The starting design is a 69-residue helical minibinder that meets its target, a DUF4309 domain-containing protein, mainly through its third helix and the tail that follows.

Target sequence: MMKLLLVTVFSVISPFSVQPAAPPAAHDLQWTVMEEQMPEITPANDRSETYEQFRTLNGVSLEERKNELLARMGQPSAIKEDPYLGCDEYHFDDVNVGICEDTGMIQYVHVKGFQEHWSLNGTVLPMQIDAIHQALGKPHYVAEDGEVYLRGHYAIKVYMKPGSSEIRGIDLFDETVS

Starting binder sequence: NEIKEEIEKKLKKIEKLLKKIPDSSDKKKAKEALEAIKNADDLSDEELLKLVKKLYRVVIYMMFSNRDQ

Predicted complex (target, then binder):
């Protein structure tokens, strides 16, 4: 197994970014080092009963079907192609819902950052990063464009520019989508 | 054989998503990991699937990086 490859994979910031890829030794040092040095993905077991699961974002659940959503929410104001998944994005007053592959399954829920408030599991929160940290604790993964919080297999990503506390938007999605 | 099919399916999804994600340091590292996984000759299918699933998570977290810009 190739140590160089595990270190390359580890660092989405690794010094191995300067090396050409060699055949990987997947479970050996490179991937193991990545997991051990990425504690940001480990669950921050913050015991908040309101947020032990991510059930709804602005009242929409990933477990709803398209028909149930439309019956409850009415007609969307627009249906657009999402920029990455090729799914239909259904736009409502305060929430956008991505539905892929005409299976009727919701793939993600999105709230735009210009809203002053949003809701998580029915609890209204300010659209402010300090309020999110107070409610959710430490993020489980920090990307260049935001912070990811995990509860079970559901994730909340809060989008922010590097070095900014201004929230551009919030997504709810299933991190294990196969 | 089901594991091999799952690996190939996820690799194709990763490639598709990475083409759409704006350039970044995170994207560059994910592309390097993808190539390393594709060139792996000495891994079991179970080991490859674990790596592919991990990479898929990272790529999903990068999805929508220019959202609401």
């Amino acid at each position: 197994m190739m140590k160089l490859l595990l270190v390359t994979v580890f660092s989405v910031i690794s010094p191995f970014s300067v090396q050409p890829a060699a055949p990987p030794a997947a479970h050996d040092l490179q991937w193991t080092v990545m997991e051990e040095q990425m504690p940001e993905i480990t669950p921050a077991n913050d015991r908040s009963e309101t947020y032990e699961q991510f059930r709804t974002l602005n009242g929409v659940s990933l477990e709803e079907r398209k028909n149930e959503l439309l019956a409850r929410m009415g007609q969307p104001s627009a249906i657009k192609e999402d920029p990455y998944l090729g799914c239909d994005e259904y736009h409502f007053d305060d929430v956008n819902v991505g539905i892929c592959e005409d299976t009727g399954m919701i793939q993600y829920v999105h709230v735009k950052g210009f809203q002053e408030h949003w809701s998580l599991n029915g609890t209204v929160l300010p659209m402010q990063i300090d309020a999110i940290h107070q409610a959710l604790g430490k993020p489980h993964y920090v990307a260049e464009d935001g912070e990811v919080y995990l509860r079970g297999h559901y994730a909340i990503k809060v989008y922010m520019k590097p070095g900014s506390s201004e929230i551009r938007g919030i997504d709810l999605f299933d991190e294990t989508v196969s | 054989n089901e594991i091999k099919e799952e690996i190939e399916k996820k690799l194709k999804k990763i490639e598709k998503l990475l083409k759409k994600i704006p350039d970044s340091s995170d994207k560059k590292k994910a592309k390097e990991a993808l190539e390393a996984i594709k060139n792996a000759d000495d891994l079991s299918d179970e080991e490859l699937l674990k790596l592919v699933k991990k990479l898929y998570r990272v790529v999903i977290y990068m999805m929508f990086s220019n959202r609401d810009q």

Binder residues Ile60, Tyr61, Met63 and Phe64 lie against a largely aromatic target surface, while Lys54, Arg57 and Arg67 form salt bridges around it. All structures and binding effects here are computed rather than measured, so they may be mistaken. Each variant is made from the working design, the best so far, and compared with it.

What does Lys54Val + Phe64Leu do to the binder?

Prediction: The pair is predicted to impair binding. Lys54 in helix 3 paired with target Glu35, and Phe64 in the tail lay against target Tyr84, Leu85, Tyr108 and Tyr159. The variant cannot be placed reliably, and the two effects cannot be separated.

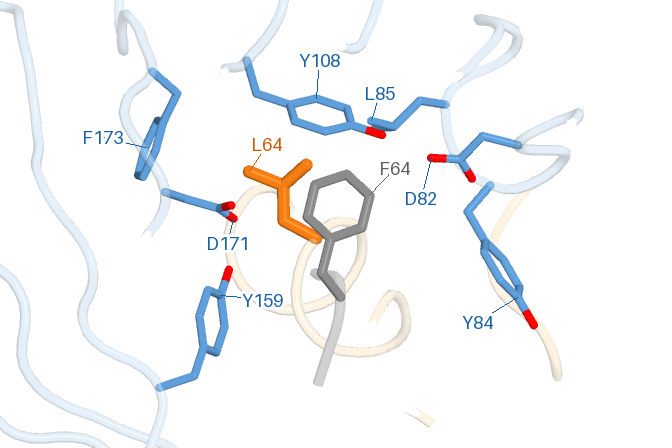
Phe64Leu near target Tyr84, Leu85, Tyr108 and Tyr159, with the old side chain gray, the new one orange and target residues blue. Each close-up shows one of several predicted models, with close polar atoms joined by dashes; the discussion ignores those that don't recur across predictions.

What about Phe64Ile alone?

Prediction: This variant is less likely to bind, by the model, and has no dependable pose. Isoleucine is still hydrophobic, so the target's cluster of tyrosines may prefer a flat aromatic ring.

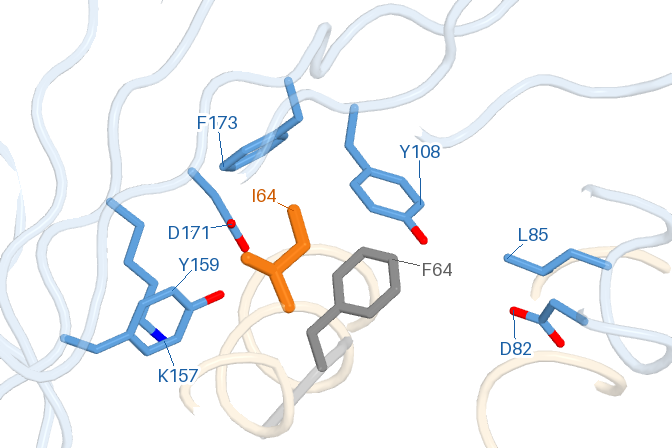
Phe64Ile near target Leu85, Tyr108 and Tyr159.

How does Tyr61Phe, in helix 3, fare?

Prediction: It is predicted to improve binding and becomes the working design. The ring loses its hydrogen bond to target Glu175 but keeps Tyr141, Val148 and Phe173, adding Leu150 as the binder shifts. This hydrophobic patch probably suits a ring without a hydroxyl.

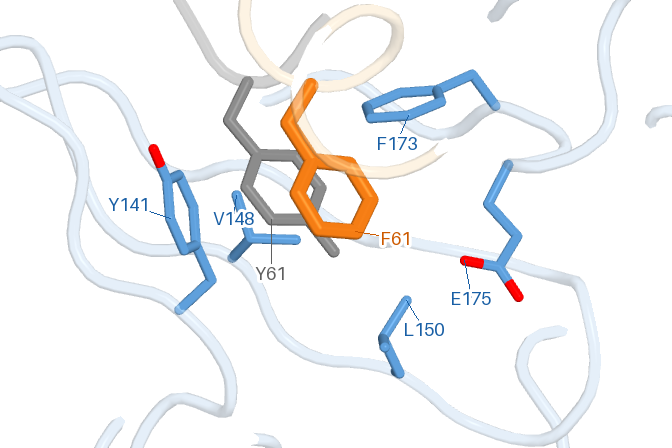
Tyr61Phe among target Tyr141, Val148, Leu150, Phe173 and Glu175.

What follows from Tyr56Leu + Arg57His in the same helix?

Prediction: The variant is predicted to bind more weakly. Position 56 loses a hydrogen bond to the backbone of target Val177. Arginine's salt bridges to target Glu36 and Glu175 give way to a hydrogen bond with Glu175. Mostly neutral histidine may suit these acids less well, though neither substitution is isolated.

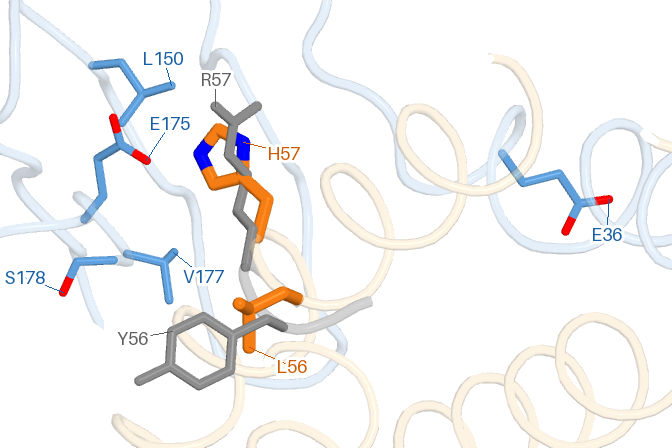
Tyr56Leu + Arg57His near target Glu36, Glu175 and Val177.

What happens with Phe61Ala?

Prediction: It is predicted to impair binding greatly. No reliable pose emerges, presumably because a methyl group cannot fill the ring's place among target Tyr141, Val148, Leu150 and Phe173.

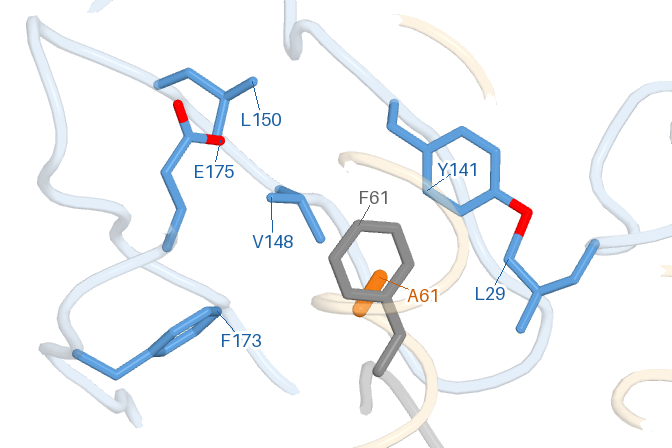
Phe61Ala beside target Tyr141, Val148, Leu150 and Phe173.

How does Asn39Gln + Phe61Trp compare?

Prediction: By the model, it is far less likely to bind, and its placement is uncertain. Asn39 in helix 2 had no stable target contact, so suspicion falls on the bulkier ring at 61, but the pair cannot establish that.

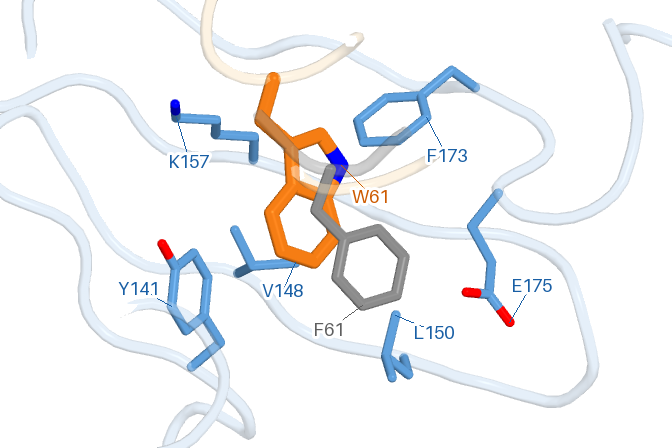
Phe61Trp near target Tyr141, Val148, Lys157 and Phe173.

What is the effect of Tyr56His + Arg57Lys?

Prediction: The variant is predicted to bind more tightly, and both substitutions are carried forward. His56 only grazes target Val177. Lys57 gives up target Glu36 but keeps the Glu175 salt bridge and rests against Ile41. The binder shifts, gaining contact with target Trp31 and Met34. The contrast with His57 suggests that positive charge matters here, although neither substitution earns the credit alone.

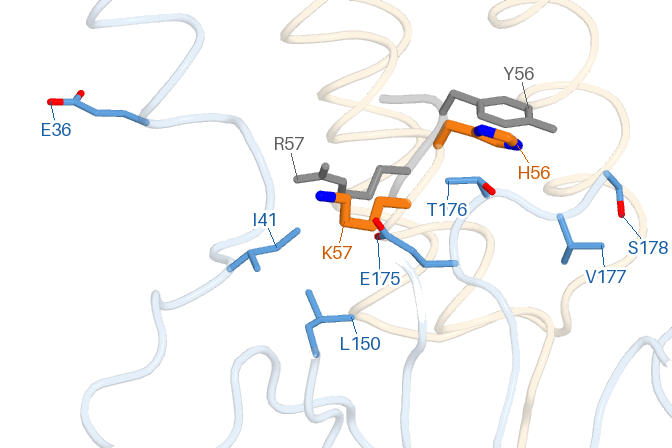
Tyr56His + Arg57Lys near target Glu36, Ile41, Glu175 and Val177.

What does Ser24Tyr do in the loop before helix 2?

Prediction: It is predicted to impair binding severely. Serine just brushed target Glu144, whereas tyrosine touches and hydrogen-bonds to Asp145. Elsewhere, binder Ile60 gains target Thr176 and binder Lys13 loses target Ser178. These contacts do not explain so large a setback.

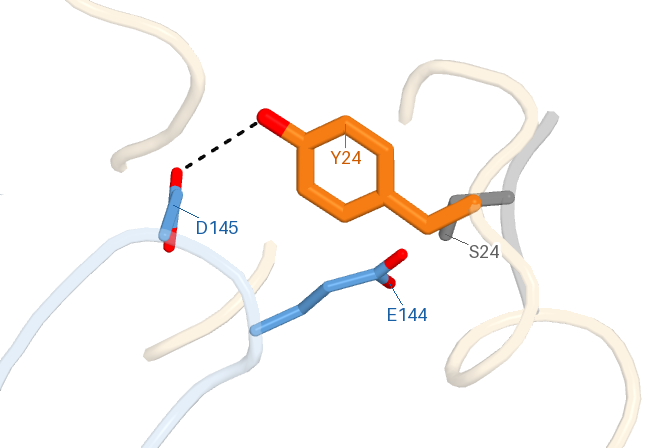
Ser24Tyr near target Glu144 and Asp145, with the old binder laid onto the new pose.

How does Asp26Ala, in helix 2, turn out?

Prediction: The variant is much less likely to bind, by the model, and cannot be positioned with confidence. Asp26 lay against target Glu144 and hydrogen-bonded to its backbone. That interaction apparently outweighs any repulsion between the two acids.

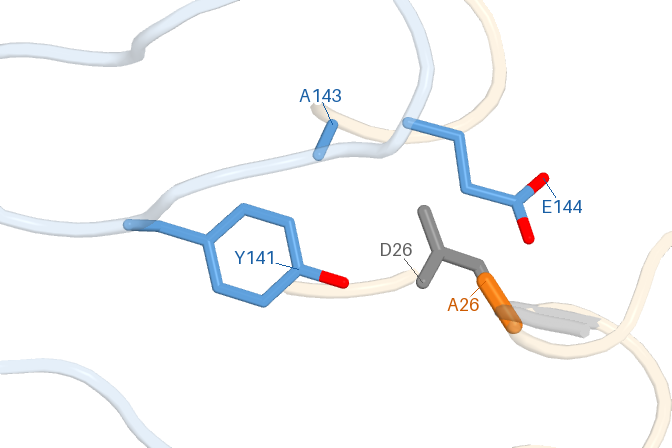
Asp26Ala near target Ala143 and Glu144, with the variant laid onto the earlier design's pose.

And reversing the charge with Asp26Lys?

Prediction: This variant is predicted to bind far more weakly. Lysine meets target Gln37 instead of pairing with Glu144, and the shift separates binder Ala36 and Leu43 from target Met34 and Trp31. As with alanine, losing aspartate's hydrogen bond is a plausible cause.

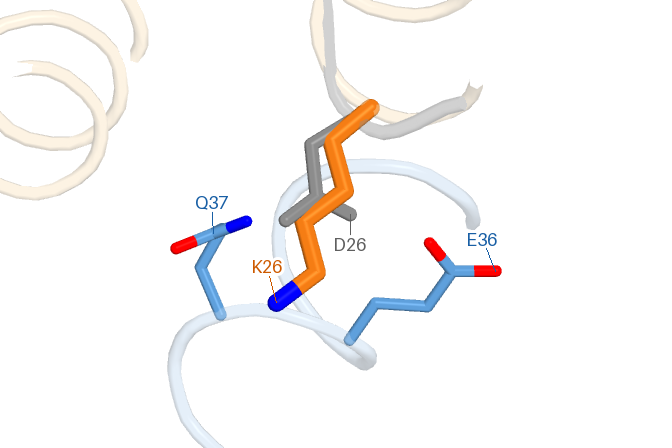
Asp26Lys near target Glu36 and Gln37, with the old binder laid onto the new pose.

What does Phe61Trp do by itself?

Prediction: It is predicted to impair binding. Tryptophan keeps phenylalanine's partners and adds a hydrogen bond to target Glu175, but the binder moves and loses contacts with target Trp31, Met34 and Ser178. The larger ring may fit only at the expense of packing elsewhere.

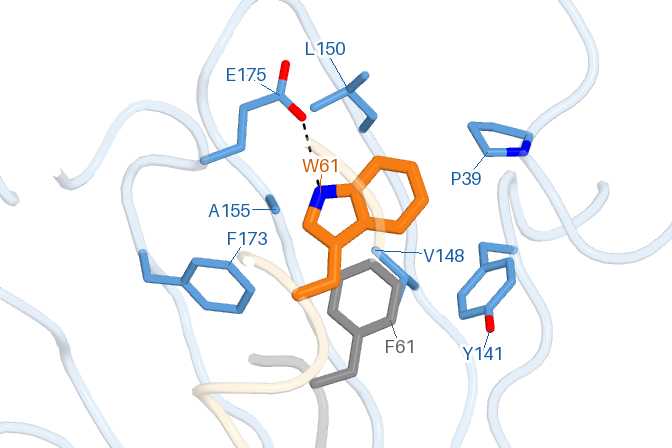
Phe61Trp among target Tyr141, Val148, Leu150, Phe173 and Glu175.

How does Lys54His + Asp68Pro fare?

Prediction: The model makes it far less likely to bind and offers no trustworthy pose. Lys54 had been lying against target Met38 and Ile41, while Asp68 had no consistent partner. Histidine might disturb that packing, or proline might constrain the tail.

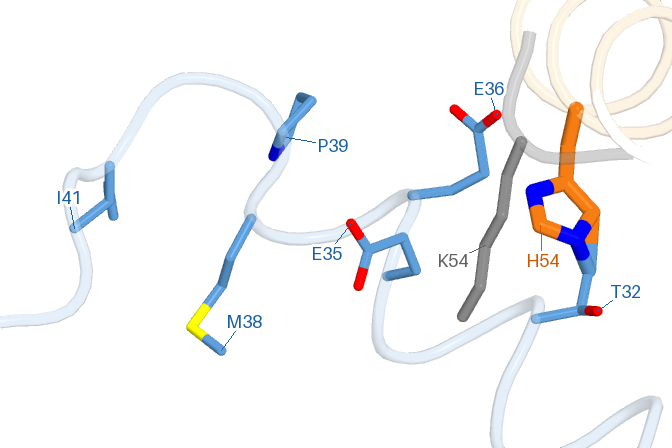
Lys54His near target Glu35, Met38 and Ile41.

What comes of Lys29Leu in helix 2?

Prediction: The variant is predicted to bind more weakly. Neither side chain steadily touches the target, yet the pose changes, parting binder Glu47 from target Trp31 and binder Lys54 from target Ile41. The effect seems indirect.

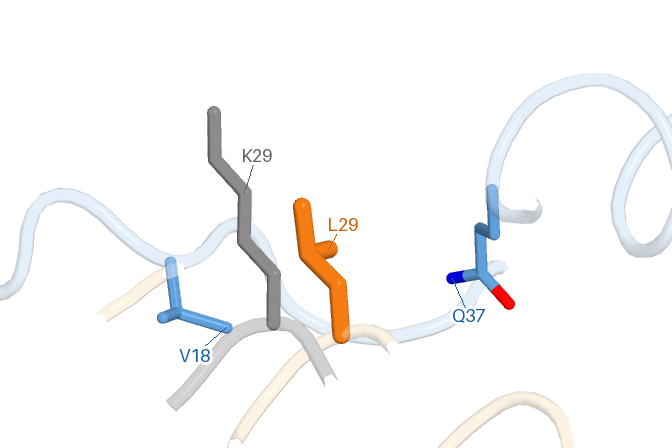
Lys29Leu with target Val18 and Gln37.

What about Leu51Phe in helix 3?

Prediction: It is predicted to improve binding and joins the working design. Phenylalanine keeps leucine's contacts with target Trp31, Met34 and Met38 and adds Glu35. The backbone of binder Asp41 and Leu43 also gains hydrogen bonds to target Gln30. The broader ring probably covers this helix's hydrophobic face more fully.

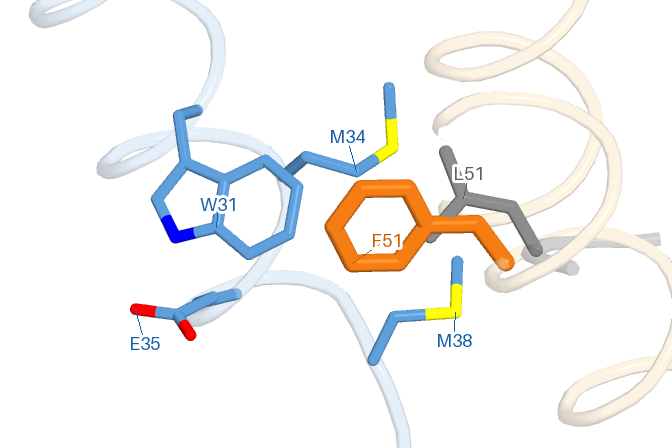
Leu51Phe against target Trp31, Met34, Glu35 and Met38.

What does Ala36Leu do in helix 2?

Prediction: Binding is predicted to stay about the same, so alanine remains. Leucine reaches beyond target Met34 to Val33 and Gln37, but the added contact brings no evident benefit.

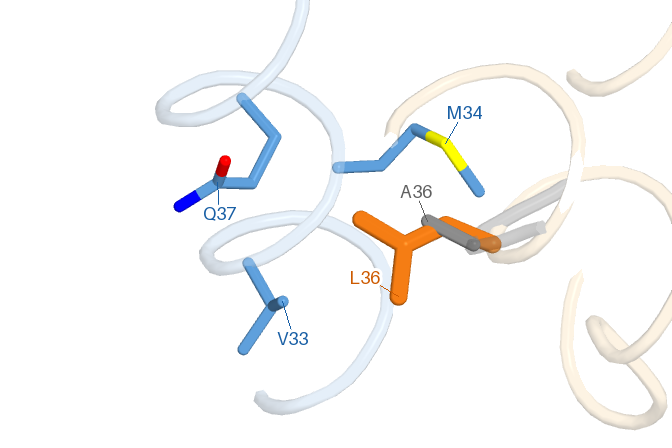
Ala36Leu near target Val33, Met34 and Gln37.

How does Ile60Arg + Arg67Met compare?

Prediction: The variant is predicted to bind much more weakly, and its pose is unresolved. Ile60 rested on target Phe173 and Glu175, while Arg67 formed a salt bridge with target Glu89 and a hydrogen bond with Tyr84. Adding charge at a packing site or removing it from a polar one could each be costly.

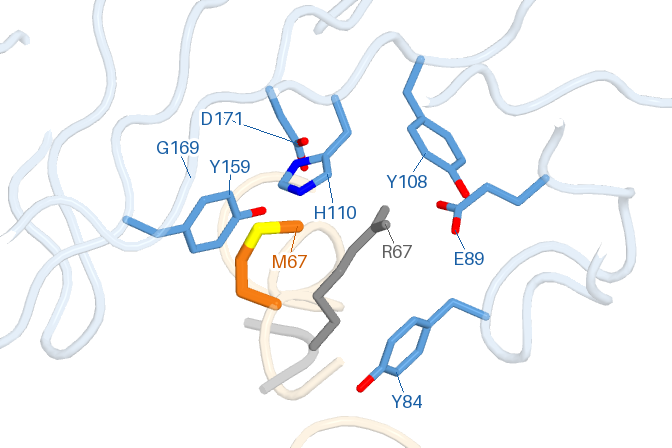
Arg67Met near target Tyr84, Glu89 and His110.

What happens with Asp42Glu + Glu47Gln?

Prediction: By the model, the variant is about equally likely to bind, and it is not kept. In the loop before helix 3, Glu42 retains target Ala26 and Gln30 and adds His27. Gln47 still hydrogen-bonds to target His27 and touches Trp31, suggesting that these contacts need no charge at 47.

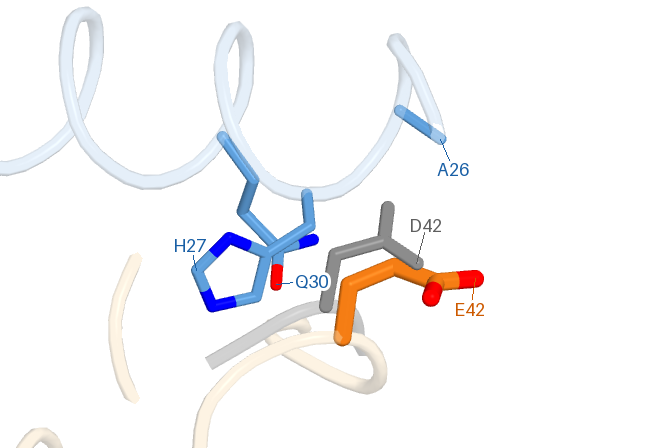
Asp42Glu near target Ala26, His27 and Gln30.

The best design overall carries Leu51Phe + Tyr56His + Arg57Lys + Tyr61Phe and is predicted to bind far more tightly than the start, with a confidently modelled interface.

Final binder sequence: NEIKEEIEKKLKKIEKLLKKIPDSSDKKKAKEALEAIKNADDLSDEELLKFVKKLHKVVIFMMFSNRDQ

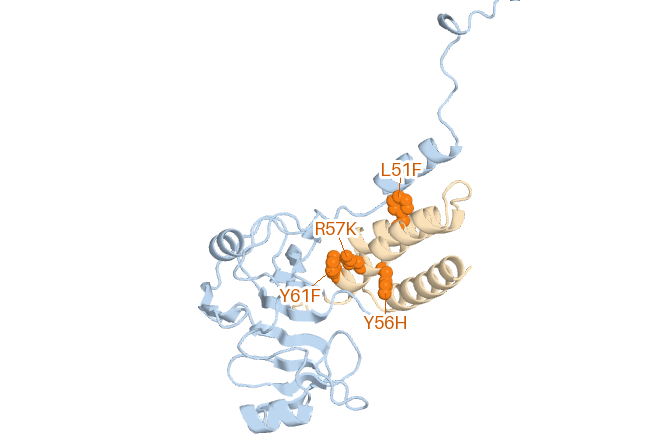
The final complex, with the target pale blue, the binder pale orange and side chains that differ from the start as orange spheres.

For this target, the predictions favor phenylalanine at binder positions 51, 61 and 64. Phe51 covers target Trp31, Met34 and Met38; Phe61 sits among target Tyr141, Val148, Leu150 and Phe173; and Phe64 meets target Tyr84, Tyr108 and Phe173. They also favor binder Asp26 against the backbone of target Glu144. Paired substitutions give less certain support for a positive side chain at 57 facing target Glu175, with histidine at 56, and for keeping binder Lys54, hydrophobic Ile60, and Arg67 opposite target Glu89.

The predictions argue against shrinking, enlarging or hydroxylating the ring at binder position 61, an aliphatic residue at 64, alanine or lysine at 26, tyrosine at 24 and leucine at 29. An added local contact is not enough on its own, so judge each substitution by how the whole binder sits afterwards.